Target, ureidoglycolate lyase: MRIEIKPKPLTREAFKKFGEVIEKEGRESMIINRGSAEKFYEVCNMDANEKGVKSILHIYIGKGREFPLHINMLEKHPYFSQTFVPRSKEPFYCVVALGGREPDLSTLEIFKTNGDQGVHLNRGTWHFPLICIEDKQEFIVLDGVGINLDEKKVIECVEYNMQDKEIFLIKD

Starting binder: EVIRVDSVSMEVIRRRGRELLEQLEKAGPEDRARIESELKDVLLAFRVRNGISDAADGAAQLAAFLRE

Predicted structure:
């Protein structure tokens, strides 16, 4: 069965079971530092508190995808959250699903950001790797790395192969 | 101008959904997981086709649709 999915607008209400939307719109703020800044409080909480996990910041430079994009796998990070903060105004896509050992594909949703939004994935959320629309879209990425006591890293990523599923993201 | 592209008709969704439910009634443990996975694909297709965001709402509506 071939399923072609058009992304829908990213909203906090629609995304709340998968994570948080990184945005200032509709959030409380306060003027701080004697007028020199405006602070938008507690947009999201980084989750890297497991023993043997260290919080890490990366820079990603994404490559534009070819569309329709075959959603041939999903991944999850069982020990930490993952946050994508774009450094430009270009929108990007986010593919997410609920599930445990395997994704529940009946819960799969595809979102498009509006140019002013980042994405925070809750720990263990099934997702497709970063989907850029344009080449060289740059992101600050916050996630974790394993610092296991026996010098082995914790399992940072679990993959689910769904190449036999004909599920495609339609560019919008 | 194309705003939405659907690859699956409601007739195909109904036929496949009913077929899988019949298979599930007869399934041994070996086949059950595969059939349940395919039913989740049908549910996803139904949600996409009908613009239903919530999977539980989609499942209830799909069940009603398959009974018609």
């Amino acid at each position: 069965m071939r399923i072609e999915i058009k992304p829908k607008p990213l909203t906090r209400e629609a995304f709340k079971k998968f994570g948080e939307v990184i945005e200032k719109e509709g959030r409380e703020s306060m003027i701080i530092n004697r007028g020199s800044a405006e602070k938008f409080y507690e947009v999201c909480n980084m989750d890297a508190n497991e023993k043997g996990v260290k919080s890490i910041l990366h820079i990603y430079i994404g490559k534009g995808r070819e569309f329709p994009l075959h959603i041939n796998m999903l991944e999850k990070h069982p020990y930490f959250s993952q946050t994508f903060v774009p450094r430009s105004k270009e929108p990007f896509y986010c593919v997410v699903a609920l599930g445990g050992r395997e994704p529940d594909l009946s819960t799969l949703e595809i979102f498009k950001t509006n140019g002013d939004q980042g994405v925070h994935l809750n720990r263990g959320t099934w997702h497709f790797p970063l989907i850029c629309i344009e080449d060289k879209q740059e992101f600050i990425v916050l996630d974790g790395v394993g610092i296991n006591l026996d010098e082995k890293k914790v399992i940072e990523c679990v993959e689910y192969n769904m190449q036999d599923k004909e599920i495609f993201l339609i560019k919008d | 101008e194309v705003i939405r592209v659907d690859s699956v008709s409601m007739e195909v969704i109904r036929r496949r959904g009913r077929e899988l439910l019949e298979q599930l009634e007869k399934a041994g443990p070996e086949d059950r997981a595969r059939i349940e996975s395919e039913l989740k694909d049908v549910l996803l297709a139904f949600r996409v086709r009908n613009g239903i965001s919530d999977a539980a709402d989609g499942a209830a509506q799909l069940a009603a649709f398959l009974r018609e």

Every structure and binding outcome here is a computed prediction, and none has been measured.

## Variant 1

Problem: Is R16->Q/L44->F/V48->M predicted to leave the binder binding better or worse than the starting design?

Solution: Far worse. In the starting design, R16 in helix 1 touches target M1, while L44 and V48 in helix 2 cover a hydrophobic patch formed by target I3, I5 and L108. The variant has no reliable placement. Larger side chains may crowd this patch, but no mutation is isolated.

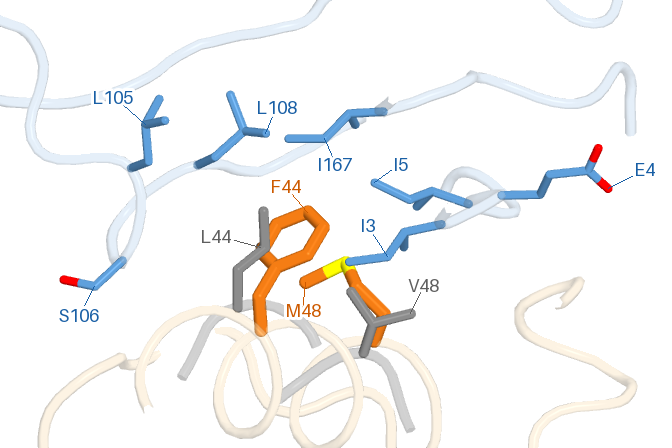
L44->F/V48->M near target I3, I5 and L108, with old side chains gray, new ones orange and target residues blue. Dashes in these pictures mark polar contacts in a single prediction; the text follows the consensus of the predictions, so the two can differ.

## Variant 2

Problem: Is K40->R/S53->D predicted to compromise recognition of the target?

Solution: Yes, predicted recognition suffers. Binder K40 in helix 2 forms a salt bridge with target D104, and loop residue S53 hydrogen-bonds to target K8. Both replacements look chemically compatible, yet the binder's position becomes uncertain, so the contacts offer no explanation.

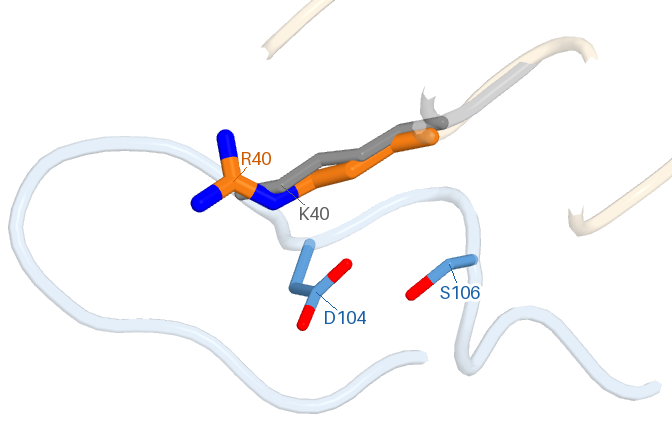
K40->R beside target D104 and S106.

## Variant 3

Problem: Should K40->A/D41->L/S53->D be expected to bind worse than the working design?

Solution: No, it should bind better, and it becomes the working design. In helix 2, A40 gives up target D104 but still touches S106. L41 trades a salt bridge with target K165 for packing against L105 and K165, and D53 forms a salt bridge with target K8. Binder V48 also reaches target I3, while S37 loses its hydrogen bond to K165. Hydrophobic packing and the new charge pair plausibly outweigh the losses.

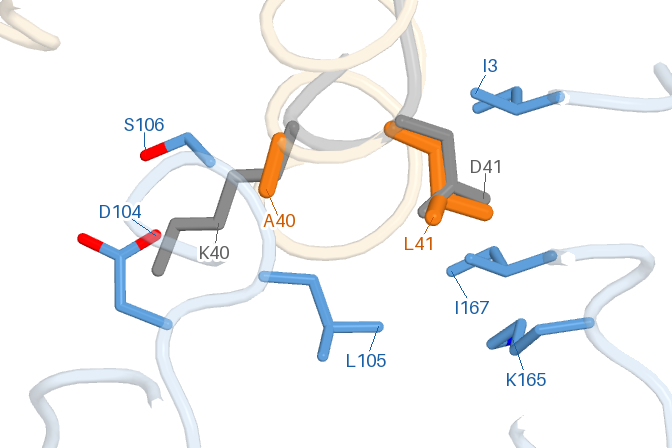
D41->L/K40->A near target D104, L105, S106 and K165.

## Variant 4

Problem: Does V12->I/L41->D improve predicted binding, or is it a liability?

Solution: It is a severe liability. Binder V12 in helix 1 has no consistent target contact, whereas L41 rests on target L105 and K165. No dependable complex emerges. Losing leucine's hydrophobic surface is a likely cause, although the starting design accommodates D41 and I12 may contribute.

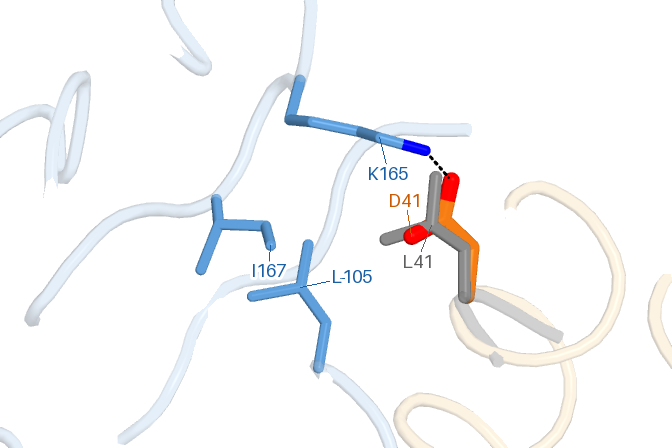
L41->D beside target L105, K165 and I167.

## Variant 5

Problem: Does A33->E/A40->K/R47->M leave predicted binding better or worse?

Solution: Neither; it looks about equal, and the working design stays. All the mutations lie in helix 2. E33 pairs with target R101 but approaches the like-charged E102, and K40 restores the D104 salt bridge. M47 only grazes target S106, losing arginine's hydrogen bonds to the S106 and L108 backbone. Gains and losses may cancel.

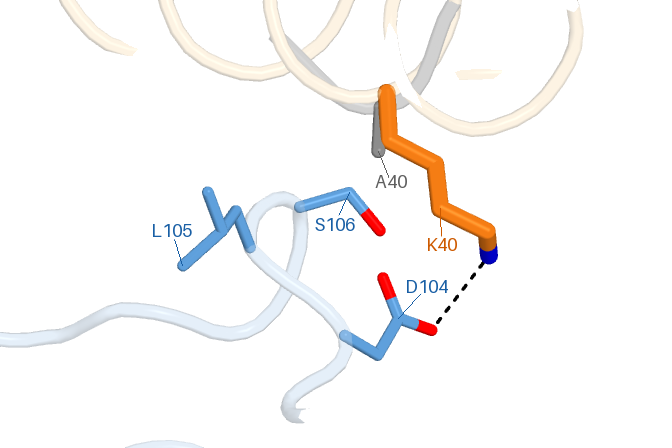
A40->K beside target D104, L105 and S106.

## Variant 6

Problem: Is A40->Y/L41->D/A45->I expected to compromise recognition?

Solution: Yes, predicted recognition weakens. Helix 2 leaves target S106, L105 and I3 for another site, where Y40 meets target E50 and K51, D41 touches I147, and I45 packs against I147 and L149. Added bulk and the loss of leucine may make the original site less suitable.

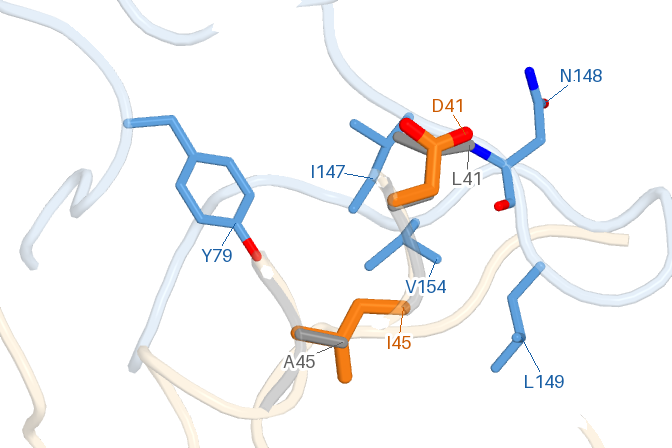
L41->D/A45->I near target I147 and L149, with the old binder laid onto the new pose.

## Variant 7

Problem: Should I3->R/A40->S/L41->Q be expected to bind worse than the working design?

Solution: Yes, much worse. Binder I3, in the opening loop, only brushes target R2, so an arginine there could bring like charges together. Positions 40 and 41, which rest on target S106 and L105, turn polar. The variant cannot be placed reliably, again consistent with a preference for leucine at 41.

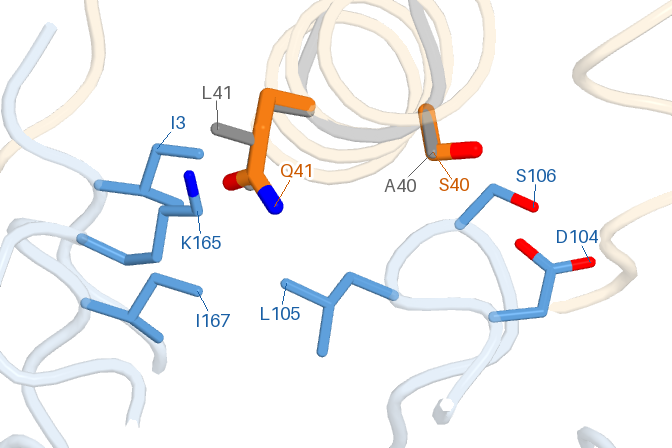
L41->Q/A40->S near target L105, S106 and K165, with the variant laid onto the earlier pose.

## Variant 8

Problem: Is V2->Y/V12->P/L44->A a predicted improvement or a liability?

Solution: It is a major liability. Binder V2 and V12 make no regular target contacts, but L44 sits against target I3, L108 and I167. Alanine would leave a gap there, and proline could disrupt helix 1. Either might explain why no clear binding mode is predicted.

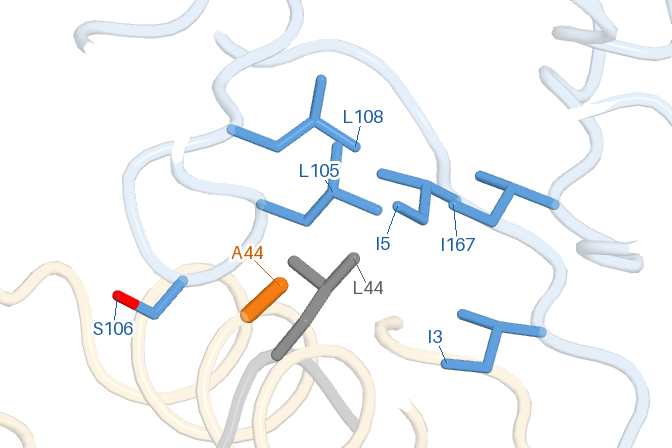
L44->A facing target I3, L108 and I167.

## Variant 9

Problem: Does L44->Y/R47->K leave predicted binding better or worse?

Solution: Far worse. Tyrosine brings a ring and hydroxyl to the target's hydrophobic patch, and lysine cannot reproduce arginine's array of hydrogen-bond donors at the target backbone. The complex becomes uncertain. Since variant 5 tolerates losing R47, albeit with other changes, Y44 is the stronger suspect.

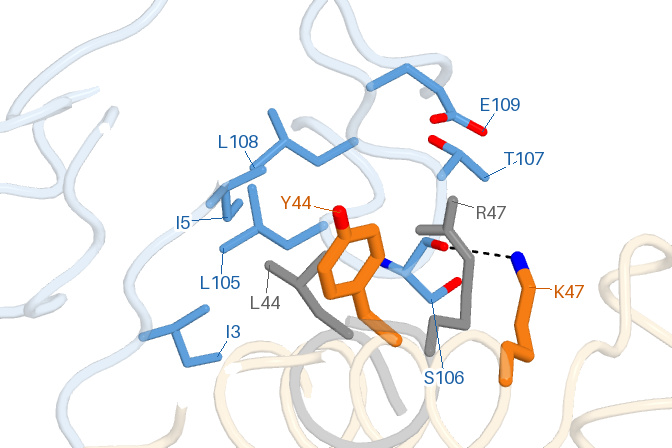
L44->Y/R47->K near target I3, S106 and L108.

## Variant 10

Problem: Is L44->R/V48->I/A55->K predicted to compromise recognition?

Solution: Yes, severely. Binder L44 and V48 cover the target's hydrophobic patch, and A55 in helix 3 touches target T107. All grow larger, and the variant finds no convincing position. Burying arginine's charge among hydrocarbons is probably costly, though its effect is not isolated.

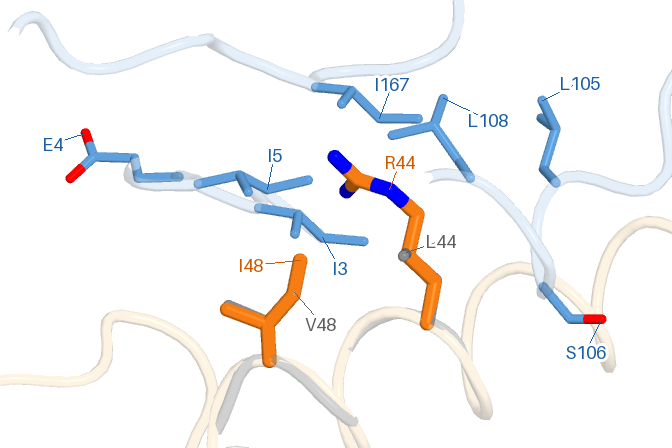
L44->R/V48->I near target I3, I5 and L108, with the variant laid onto the earlier pose.

## Variant 11

Problem: Should R47->M/D53->V be expected to bind worse than the working design?

Solution: Yes, far worse. The replacements can supply neither R47's hydrogen bonds to the target backbone nor D53's salt bridge with target K8, and no trustworthy complex results. M47 is tolerated in variant 5, so V53 or the combined loss may be responsible.

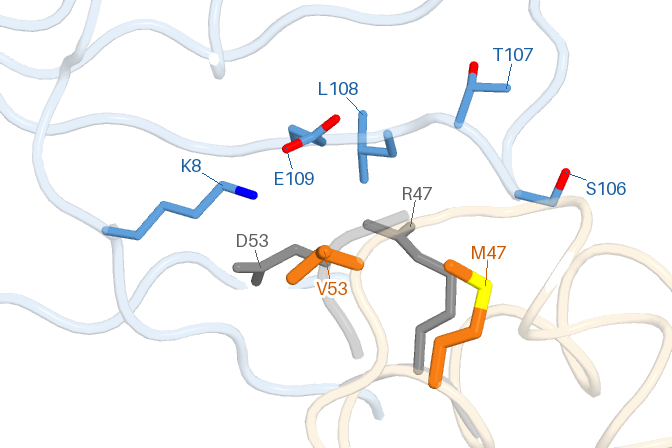
R47->M/D53->V near target K8, S106 and L108.

## Variant 12

Problem: Does E38->D/A40->K improve predicted binding, or is it a liability?

Solution: It improves predicted binding and becomes the working design. K40 extends beyond alanine's contact with target S106 to the acidic D104, a suitable partner for its positive charge. Binder position 38, also in helix 2, has no steady contact either way. Lysine is the likelier contributor, though an indirect effect of D38 is possible.

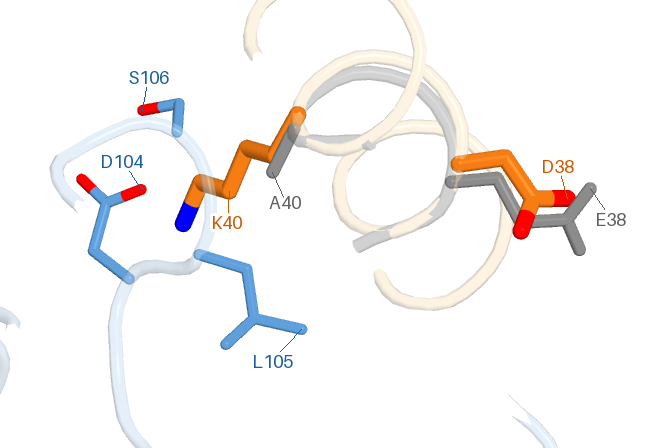
A40->K/E38->D with target D104, L105 and S106.

## Variant 13

Problem: Does D6->Q/K40->I leave predicted binding better or worse?

Solution: Far worse. Q6 removes a negative charge near target E4 from the binder's opening loop, but hardly touches E4. I40 contacts target L105 and S106, abandoning D104. Binder S37 regains its hydrogen bond to K165, but L41 loses target L105 and V48 loses target I3. The branched isoleucine may disturb how helix 2 sits.

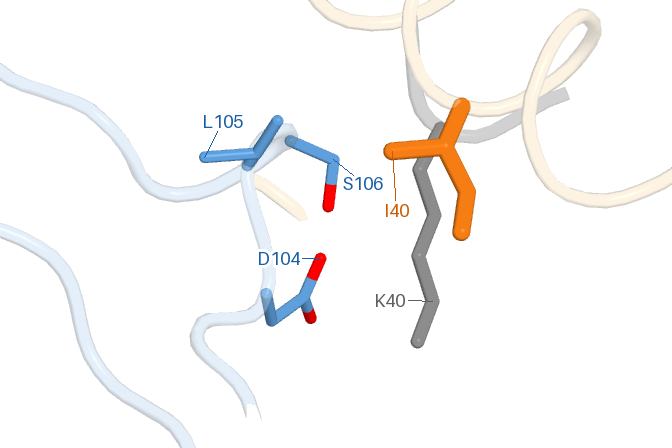
K40->I beside target D104, L105 and S106.

## Variant 14

Problem: Is D6->N/R16->F/D53->E expected to compromise recognition?

Solution: Yes, greatly. N6 hydrogen-bonds to target E4, F16 gains contact with target M1, and binder R47 pairs with target E109. However, E53 loses the K8 salt bridge and merely skims its neighbors, while V48 loses target I3. Charge alone seems insufficient at 53, where side-chain length may matter too.

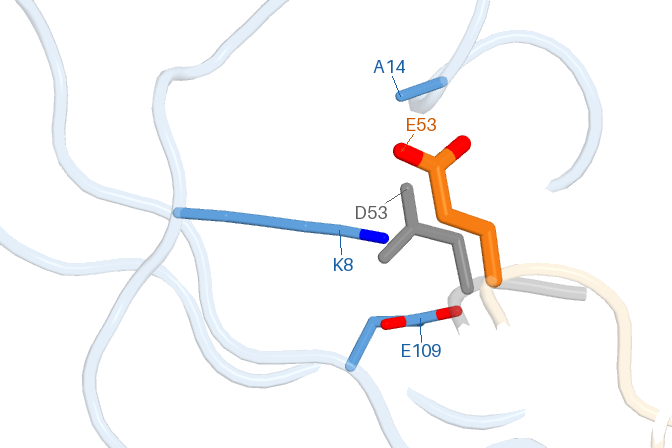
D53->E near target K8, A14 and E109.

## Variant 15

Problem: Should R4->D/E30->A/R49->Q be expected to bind worse than the working design?

Solution: No, it should bind better, and it becomes the working design. In the binder's opening loop, D4 replaces a salt bridge to target E4 with a like-charge encounter. Positions 30 and 49 in helix 2 have no consistent target contact before or after. These contacts do not explain the gain.

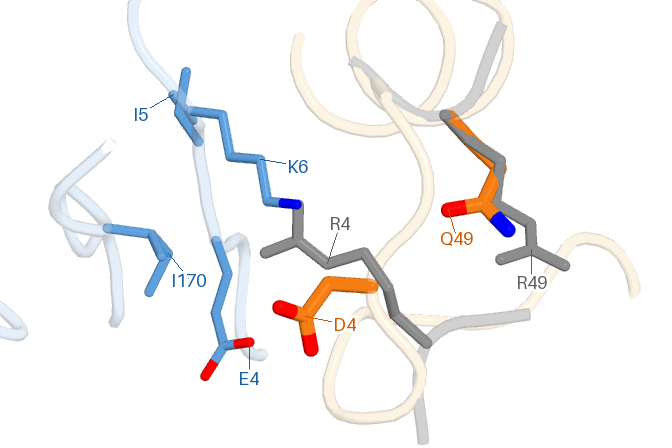
R4->D/R49->Q near target E4, I5 and K6.

## Variant 16

Problem: Is E1->R/K40->Y a predicted improvement or a liability?

Solution: It is a large liability. Binder position 1 makes no steady contact either way. Y40 still touches target D104 and S106 but cannot form the salt bridge. Binder A45 also loses target M1, and D53 no longer packs against K8, suggesting that the ring unsettles the wider interface.

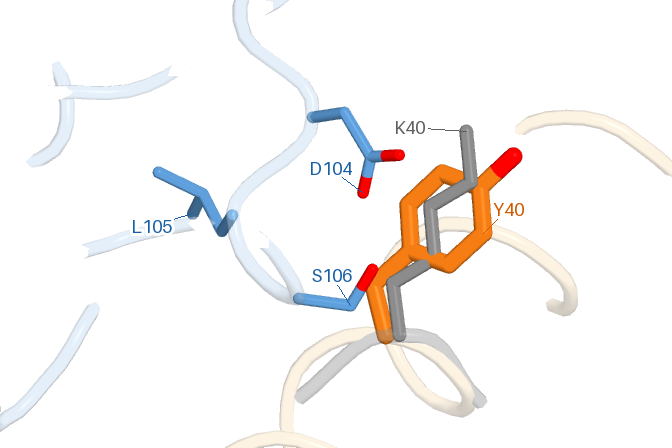
K40->Y beside target D104, L105 and S106.

## What this target wants

Variant 15 is the best design, predicted to bind far better than the start: EVIDVDSVSMEVIRRRGRELLEQLEKAGPADRARIESDLKLVLLAFRVQNGIDDAADGAAQLAAFLRE

It carries R4->D/E30->A/E38->D/D41->L/R49->Q/S53->D, with the original K40 restored.

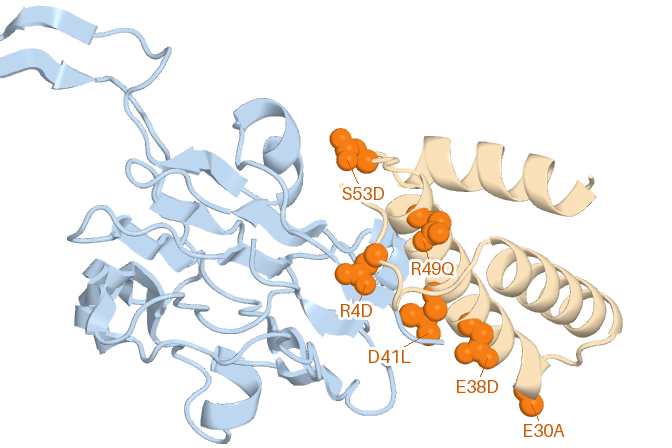
The final complex, with the target pale blue, the binder pale orange and side chains that differ from the start as orange spheres.

The predictions favor a binder whose helix 2 presents a closely fitted hydrophobic face: L44 against target I3 and L108, V48 against I3 and I5, A45 against M1 and I3, and L41 against L105 and K165. Binder V8 and V42 also cover target M1, while L43 and A55 touch target S106 and T107.

Around this face, they favor lysine at 40 for target D104, with alanine tolerated, and a short aspartate at 53 for target K8. R47 hydrogen-bonds to the target backbone, though it appears replaceable in at least one setting.

They disfavor aromatic, charged or very small residues at 44, polar residues at 41, arginine, isoleucine or tyrosine at 40, and valine or glutamate at 53. Because every variant combines mutations, these preferences remain inferences.